# Interface mutations in a nanobody designed against nucleoside diphosphate kinase regulator

The target was the nucleoside diphosphate kinase regulator of Gammaproteobacteria. The site spanned strands, helices and loops, with a hydrophobic patch bordered by polar and charged residues. All structures and binding outcomes were computed from models of the complex, and none was measured.

Target sequence: MTALPPITVSTLDRERLYALLEKHPGDQEVVDHLYDELDRARFLEPEAMPDDVVRLNSRARFLHEDSGKTYELVLSMPAEASAGDDRLSILSPVGAALLGLSVGATIEWPSKGKTLHLRLTGVAQA

Starting nanobody sequence: EVQLVESGGGLVQPGRSLTLSCAASGFTISFYPMGWYRQAPGKQRELVAAIGGGFTKYADSVKGRFTISRDNAKNSIYLQMNSLRPEDTALYYCAAGVNIKDPDYWGQGTQVTVSS

The two are predicted to dock like this:
Amino acid sequence: MTALPPITVSTLDRERLYALLEKHPGDQEVVDHLYDELDRARFLEPEAMPDDVVRLNSRARFLHEDSGKTYELVLSMPAEASAGDDRLSILSPVGAALLGLSVGATIEWPSKGKTLHLRLTGVAQA
Amino acid sequence: EVQLVESGGGLVQPGRSLTLSCAASGFTISFYPMGWYRQAPGKQRELVAAIGGGFTKYADSVKGRFTISRDNAKNSIYLQMNSLRPEDTALYYCAAGVNIKDPDYWGQGTQVTVSS
Repeated sequence: MTALPPITVSTLDRERLYALLEKHPGDQEVVDHLYDELDRARFLEPEAMPDDVVRLNSRARFLHEDSGKTYELVLSMPAEASAGDDRLSILSPVGAALLGLSVGATIEWPSKGKTLHLRLTGVAQA
Repeated sequence: EVQLVESGGGLVQPGRSLTLSCAASGFTISFYPMGWYRQAPGKQRELVAAIGGGFTKYADSVKGRFTISRDNAKNSIYLQMNSLRPEDTALYYCAAGVNIKDPDYWGQGTQVTVSS
């Protein structure tokens, strides 16, 4: 059982993400995860967001522990991730897991016998 | 150990159809974007189609003709290739990774030959 603290999400990202999720555009497990996280999130205005917290358009550097590989990708809406280079969709399990993390955080994908292990090592804001 | 195994390649006439399959083992495909790449002789490997992360993407040269799909229960992805052209002749690879534009895992490939 995992009792995680609420993630911190900007009010701008809240609006964008709810609009996206209303369309149900991806894997239902990822959609359900994001709804759950947003329902318990702390919301701040964009100007008040901590610099070390991953939000949409943050460039995140992270270790994907299952492969041992380090990535540096921009967390993006699906359309931008489809069109652009070096972008990671918020509707991927990895992307959804990164939202709201601070540098140094680790996460296991929290449900149902499935395991995704990440460690966030850097964040740069747009 | 992650393995991606392609099947369904072959020799077909222009205008015909072919379905490629990729069975994954050693990981759960729903965690990762997956896709199909191809490499023709003398050309660079190129992304043909991708699925995951709330989108599907196709190379411009195959839009309207190819369809990627995913079956999580069979841990497999597919590429339905319609209206095949000689220019589609290539070795087709299944790929997976956190960033499908720089995949972590590759299959060995299945040959598709479209001859006039």

Numbering is sequential along each chain. Mutated residues belong to the binder, and their contact partners to the target. Each variant was built on, and compared with, the best design so far.

## CDR1 and the CDR2 turn

Ser30 to Arg, Phe31 to Val and Gly54 to Phe were tested together. Phe31 had rested against target Pro93, Trp109, Lys114 and Thr115, while the other two made only glancing contacts. For predicted binding, the combination was strongly detrimental. No reliable pose emerged to show which mutation was responsible.

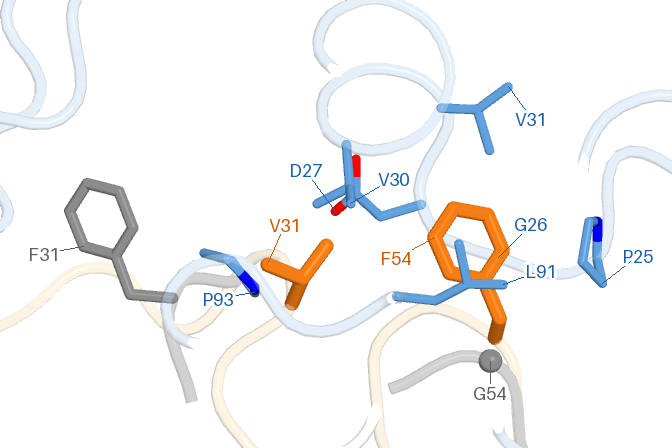
Phe31 to Val and Gly54 to Phe, laid onto the earlier pose near target Asp27, Leu91 and Pro93, with old side chains gray, new ones orange and target residues blue. These views use one predicted model apiece and draw its polar contacts as dashes; the text counts only contacts that most of the models share.

Phe31 to Val alone removed the ring from that same patch. The predicted outcome was a gain of affinity, and the mutation was carried forward. Val31 only grazed target Pro93, Ser111 and Leu116, but binder Thr28 gained a hydrogen bond to the Lys112 backbone and binder Asp102 a salt bridge with Lys69. The benefit may therefore have been indirect.

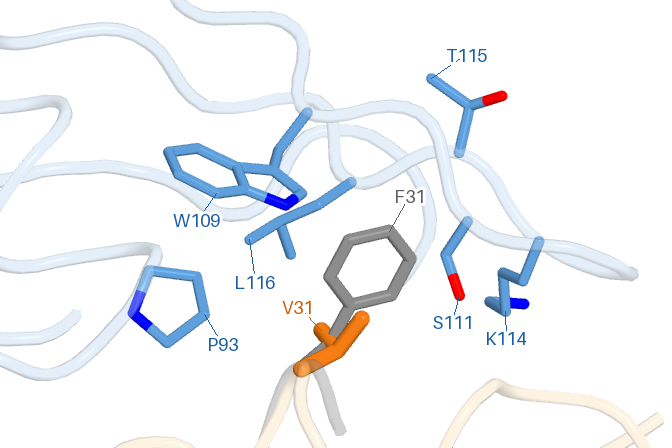
Phe31 to Val, with target Pro93, Trp109, Ser111 and Leu116.

Gly54 to Ala added a methyl group where glycine had lightly touched target Pro78 and Leu91. With this change, the binder was predicted to bind far more loosely and could not be placed reliably. The turn probably lacked room for a side chain or required backbone angles that favor glycine.

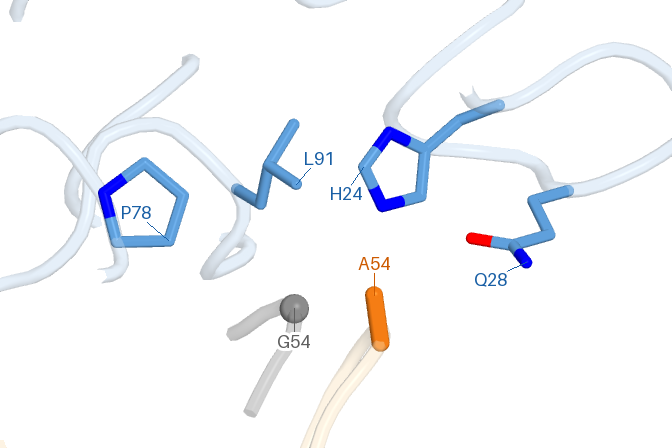
Gly54 to Ala, with target Pro78 and Leu91.

Gly53 to Ala, Phe55 to Trp and Val98 to Leu enlarged three residues. The Gly53 backbone had hydrogen-bonded to target Ser89, Phe55 had covered Pro78, Ala81 and Ser82, and Val98 had met Phe62, Tyr71 and Val94. The set was detrimental to modelled binding. Leu98 kept the same partners and Ala53 added Leu91 and Ser92, but Trp55 lost Pro78 and binder Arg70 lost its salt bridge with Asp27. The extra bulk may have disturbed the fit.

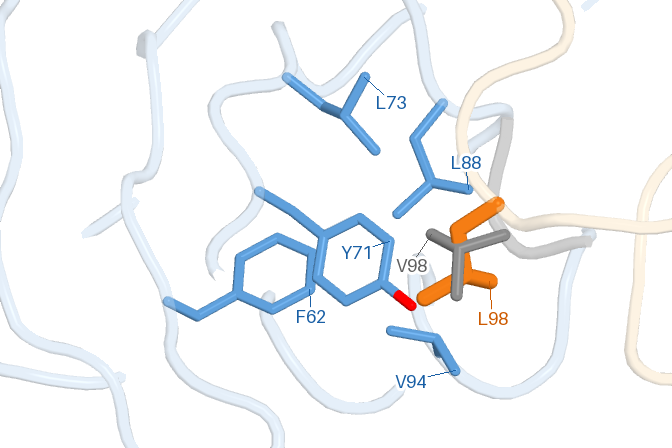
Val98 to Leu, with target Phe62, Tyr71 and Val94.

Thr28 to Pro, Val31 to Phe and Ile100 to Trp followed. Thr28 had hydrogen-bonded to target Ser111 and the Lys112 backbone, Val31 had made only marginal contacts, and Ile100 had no steady partner. Predicted affinity rose, and all three were kept. Pro28 lay against Ser111, Lys112 and Lys114, and Phe31 against Ser111, Lys114, Thr115 and Leu116. Trp100 hydrogen-bonded to the Ala81 backbone, and binder Lys101 gained a salt bridge with Asp85. Since valine had earlier outperformed phenylalanine, the other mutations may have accommodated the ring or outweighed its cost.

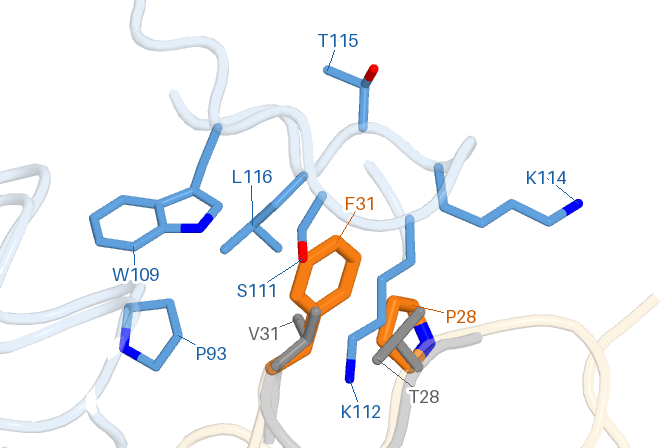
Val31 to Phe and Thr28 to Pro, with target Ser111, Lys112, Lys114 and Leu116.

Gly53 to Tyr placed a ring on the residue whose backbone bonded to target Ser89. The resulting binder was expected to bind much more weakly. Tyr53 reached Leu91, Ser92 and Pro93, but the Ser89 bond disappeared, as did links from binder Lys57 to Ser82 and from binder Arg70 and Asn72 to Asp27. The new packing apparently could not repay those polar losses.

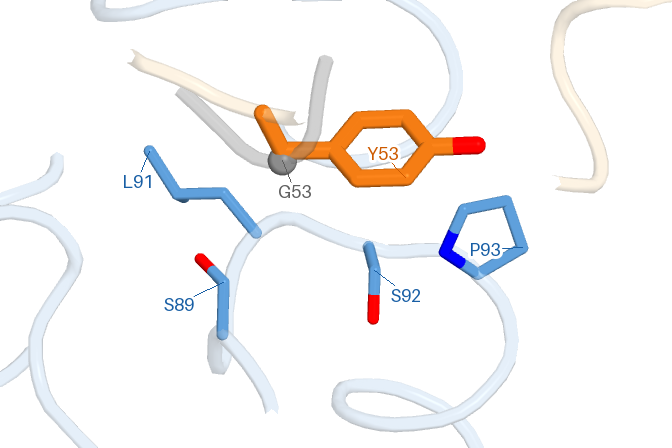
Gly53 to Tyr, with target Ser89, Leu91, Ser92 and Pro93.

Phe31 to Asp, Gly53 to Leu and Asp102 to Phe altered residues that had engaged the target strand around Thr115, Ser89 and Lys69, respectively. In terms of computed binding, they were highly detrimental, leaving no dependable pose. Charge at a packing position, crowding in the turn and a lost salt bridge could each have contributed.

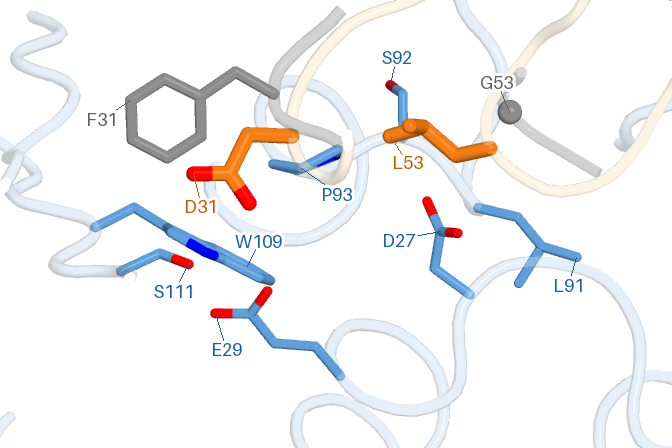
Phe31 to Asp and Gly53 to Leu, laid onto the earlier pose near target Leu91, Pro93 and Trp109.

Ser30 to Asn, Gly54 to Asn and Phe55 to Tyr came next. Ser30 had brushed target Asp27, Glu29, Pro93 and Ser111, while Gly54 and Phe55 sat by Pro78. The prediction was a large loss of affinity, with an uncertain pose. Given the alanine result, replacing Gly54 may have been sufficient cause.

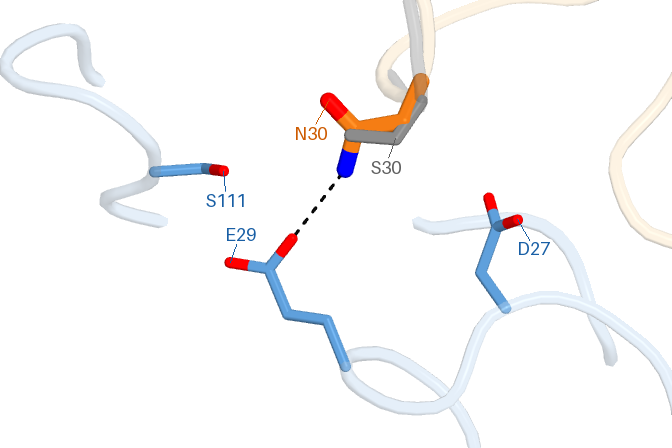
Ser30 to Asn, with target Asp27, Glu29 and Ser111.

## Charged residues of CDR3

Asp102 to Ile replaced a carboxylate that had paired with target Lys69. The binder was predicted to bind about as before, and the mutation was not kept. Ile102 found no stable partner and binder Lys101 lost its salt bridge, while binder Asn99 gained a hydrogen bond to the Arg87 backbone. The Asp102 charge seemed dispensable, perhaps because binder Asp104 also paired with Lys69.

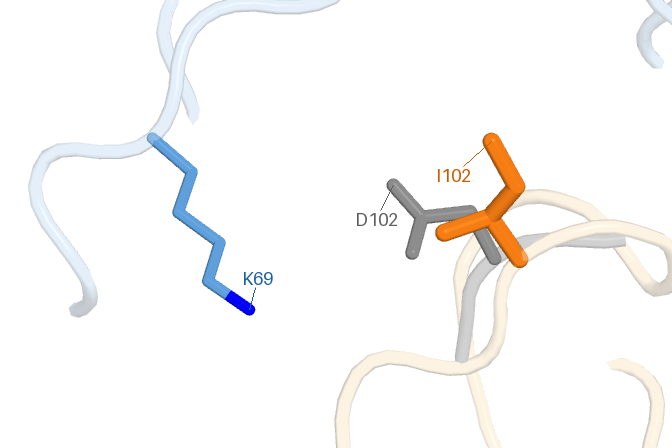
Asp102 to Ile, with target Lys69.

Asp104 to Arg reversed the charge of a residue that had formed a salt bridge with target Lys69 and a hydrogen bond with Tyr71. This was severely detrimental to predicted binding. No trustworthy pose was obtained, but repulsion from Lys69 was a plausible cause.

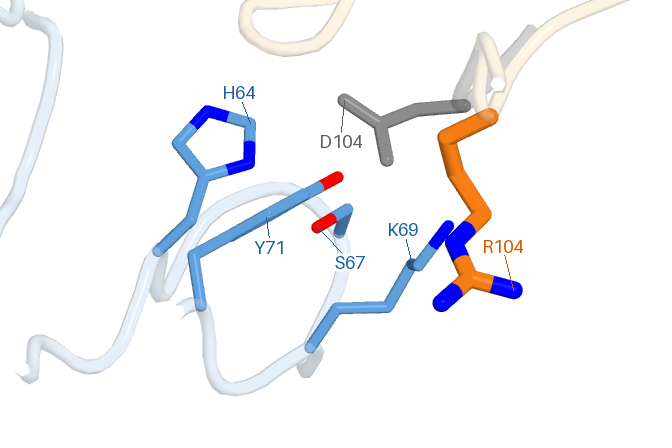
Asp104 to Arg, laid onto the earlier pose near target His64, Ser67, Lys69 and Tyr71.

Val98 to Gln, Asn99 to Phe and Lys101 to His were combined. Val98 had occupied the hydrophobic patch, Asn99 had touched target Leu73 and the Asp85 backbone, and Lys101 had paired with Asp85. Computed affinity fell steeply, and the complex was poorly defined. Burying a polar amide at position 98 may have been costly, although that mutation was not isolated.

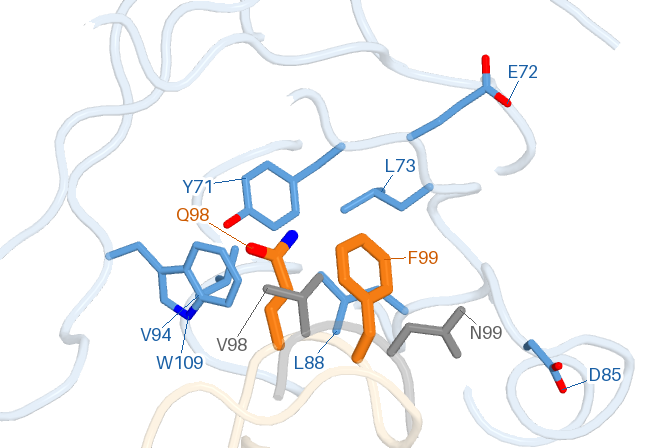
Val98 to Gln and Asn99 to Phe, with target Tyr71, Leu73, Asp85 and Val94.

## Contacts across the three loops

Tyr32 to Asn, Val98 to Ile and Asp102 to Glu changed residues that had contacted target His64 and Leu116, the hydrophobic patch, and Lys69, respectively. In the model, this variant bound more loosely. The pose shifted, with Asn32 hydrogen-bonding to Trp109, Ile98 reaching Trp109 and Leu118, and Glu102 holding Lys69 through its own backbone. Binder Pro28 lost Lys112 and Lys114, suggesting that CDR1 had been pulled out of position.

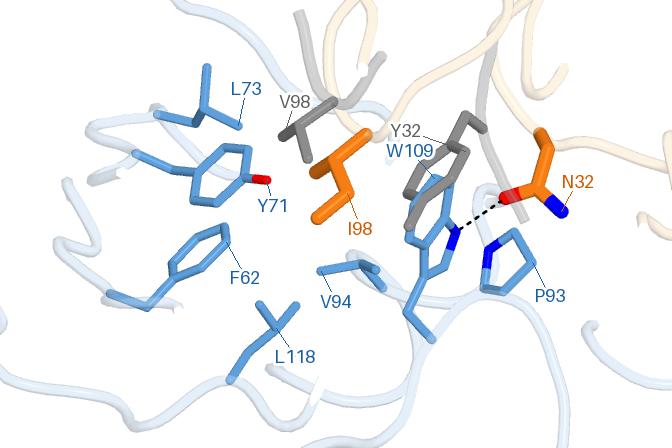
Val98 to Ile and Tyr32 to Asn, with target Phe62, Pro93, Val94 and Trp109.

Gly53 to Ala and Phe55 to Trp were next joined by Trp100 to Leu. The original residues had contacted target Ser89, the Pro78 to Ser82 segment and the Ala81 backbone. For modelled binding, the effect was strongly detrimental. Ala53 again added Leu91 and Ser92, but Trp55 lost Ala81, Leu100 had no lasting contact, and binder Lys101 lost its salt bridge. Leucine cannot supply an indole's hydrogen bond, which may have compounded a poorer CDR2 fit.

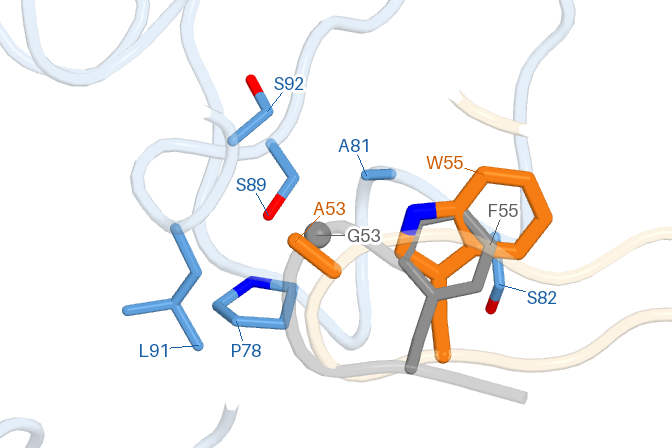
Phe55 to Trp and Gly53 to Ala, with target Pro78, Ser82, Ser89 and Leu91.

Tyr105 to Phe removed the hydroxyl from a residue that had skimmed target His64, Asp66 and Ser67. Essentially no change in affinity was predicted, and tyrosine stayed. Phe105 kept only a faint contact with His64, consistent with a peripheral role.

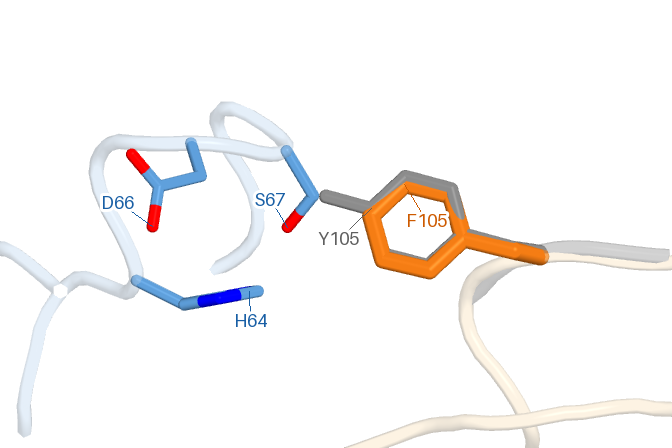
Tyr105 to Phe, with target His64, Asp66 and Ser67.

Tyr32 to Thr, Phe55 to Tyr and Val98 to Leu altered a hydrogen-bond partner of target His64 and the residues packed against Pro78 and Phe62. The binder was then expected to hold the target far less tightly. Without a credible pose the cause was unclear, though both variants lacking Tyr32 fared worse.

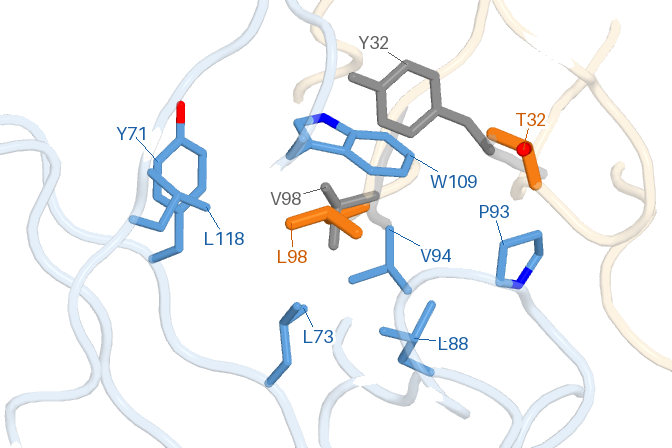
Val98 to Leu and Tyr32 to Thr, with target Tyr71, Val94 and Trp109.

Pro28 to Trp, Gly53 to Gln and Lys101 to Arg enlarged residues that had met the target around Lys112, Ser89 and Asp85, respectively. Predicted binding suffered greatly, and no placement was convincing. Crowding at position 53 would fit the earlier results, but the other mutations could not be excluded.

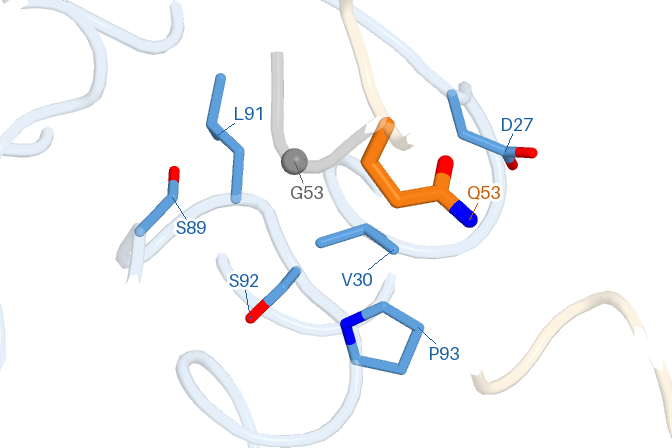
Gly53 to Gln, with target Ser89, Leu91, Ser92 and Pro93.

Phe31 to Asp, Gly53 to Ala and Phe55 to Tyr changed the rings lying against target Thr115 and Pro78, along with the partner of Ser89. The computed outcome was a large loss of affinity, with no reliable pose. Each mutation had appeared in another unfavorable combination, so their effects could not be separated.

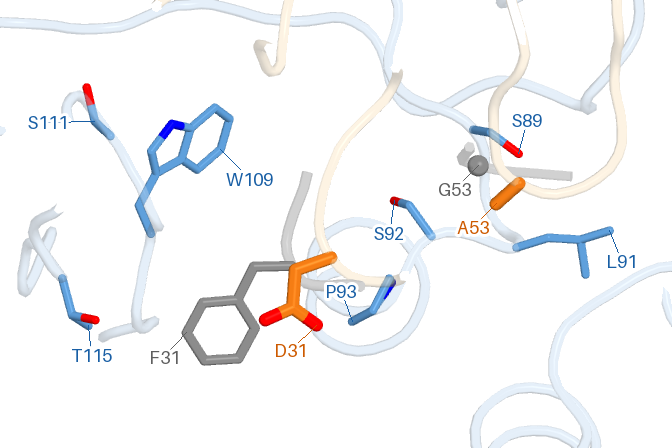
Phe31 to Asp and Gly53 to Ala, with target Ser89, Pro93, Trp109 and Thr115.

Lys101 to Ser, Asp104 to Glu and Tyr105 to Phe were tested together. Lys101 had paired with target Asp85, Asp104 had held Lys69 and Tyr71, and Tyr105 had sat at the rim. With these mutations, the binder was predicted to bind more tightly, and all were retained. Ser101 hydrogen-bonded to the Asp85 backbone, and binder Trp100 gained contacts with Gly84 and Asp85. Glu104 hydrogen-bonded to His64, Ser67 and Tyr71 while lying against Lys69, and Phe105 had no steady partner. Glutamate's reach and the room left by serine may have outweighed two lost salt bridges, as Tyr105 to Phe alone had been neutral.

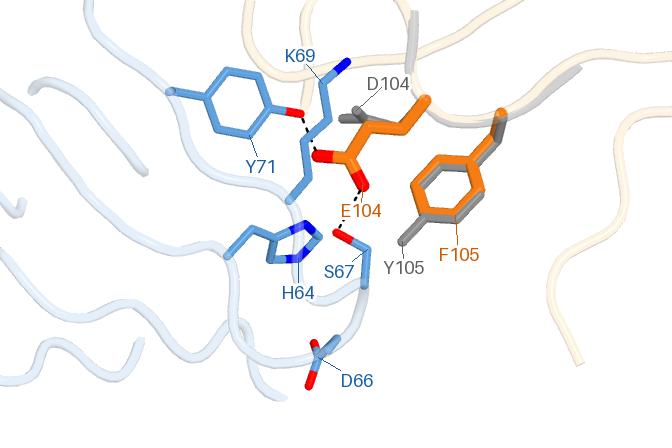
Asp104 to Glu and Tyr105 to Phe, with target His64, Ser67, Lys69 and Tyr71.

## The whole interface

This last variant was the best overall, with a confidently modelled interface and far better predicted binding than the start. It carried Thr28 to Pro, Ile100 to Trp, Lys101 to Ser, Asp104 to Glu and Tyr105 to Phe.

Final nanobody sequence: EVQLVESGGGLVQPGRSLTLSCAASGFPISFYPMGWYRQAPGKQRELVAAIGGGFTKYADSVKGRFTISRDNAKNSIYLQMNSLRPEDTALYYCAAGVNWSDPEFWGQGTQVTVSS

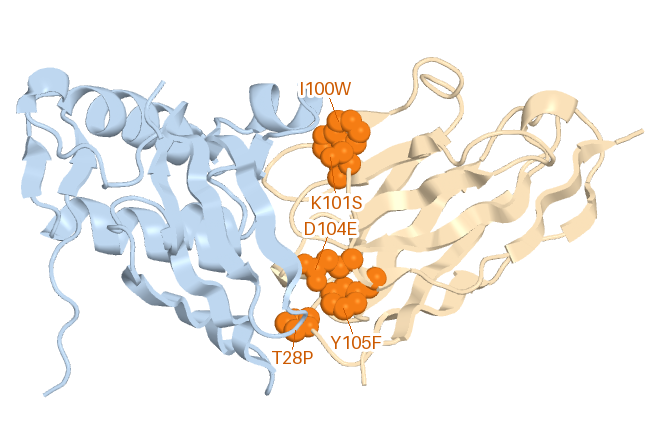
The final complex, with the target pale blue, the binder pale orange and side chains that differ from the start as orange spheres.

The predictions favored a compact hydrophobic residue, binder Val98, against target Phe62, Tyr71 and Val94, flanked by binder Tyr32 at target His64 and binder Phe55 at target Pro78. Binder Pro28 and Phe31 covered the target segment around Ser111 and Lys114, although valine was preferred at position 31 in the starting background. In CDR3, the best model used Trp100 and a small polar Ser101 to hydrogen-bond to the target backbone between Ala81 and Asp85, and an acidic Glu104 to reach target His64, Ser67 and Tyr71. Most of these preferences came from combined mutations and remain tentative.

Single mutations gave the clearest guidance. Binder positions 102 and 105 tolerated the changes tested alone, whereas the predictions favored keeping glycine at 53 and 54 and avoiding a positive charge at 104.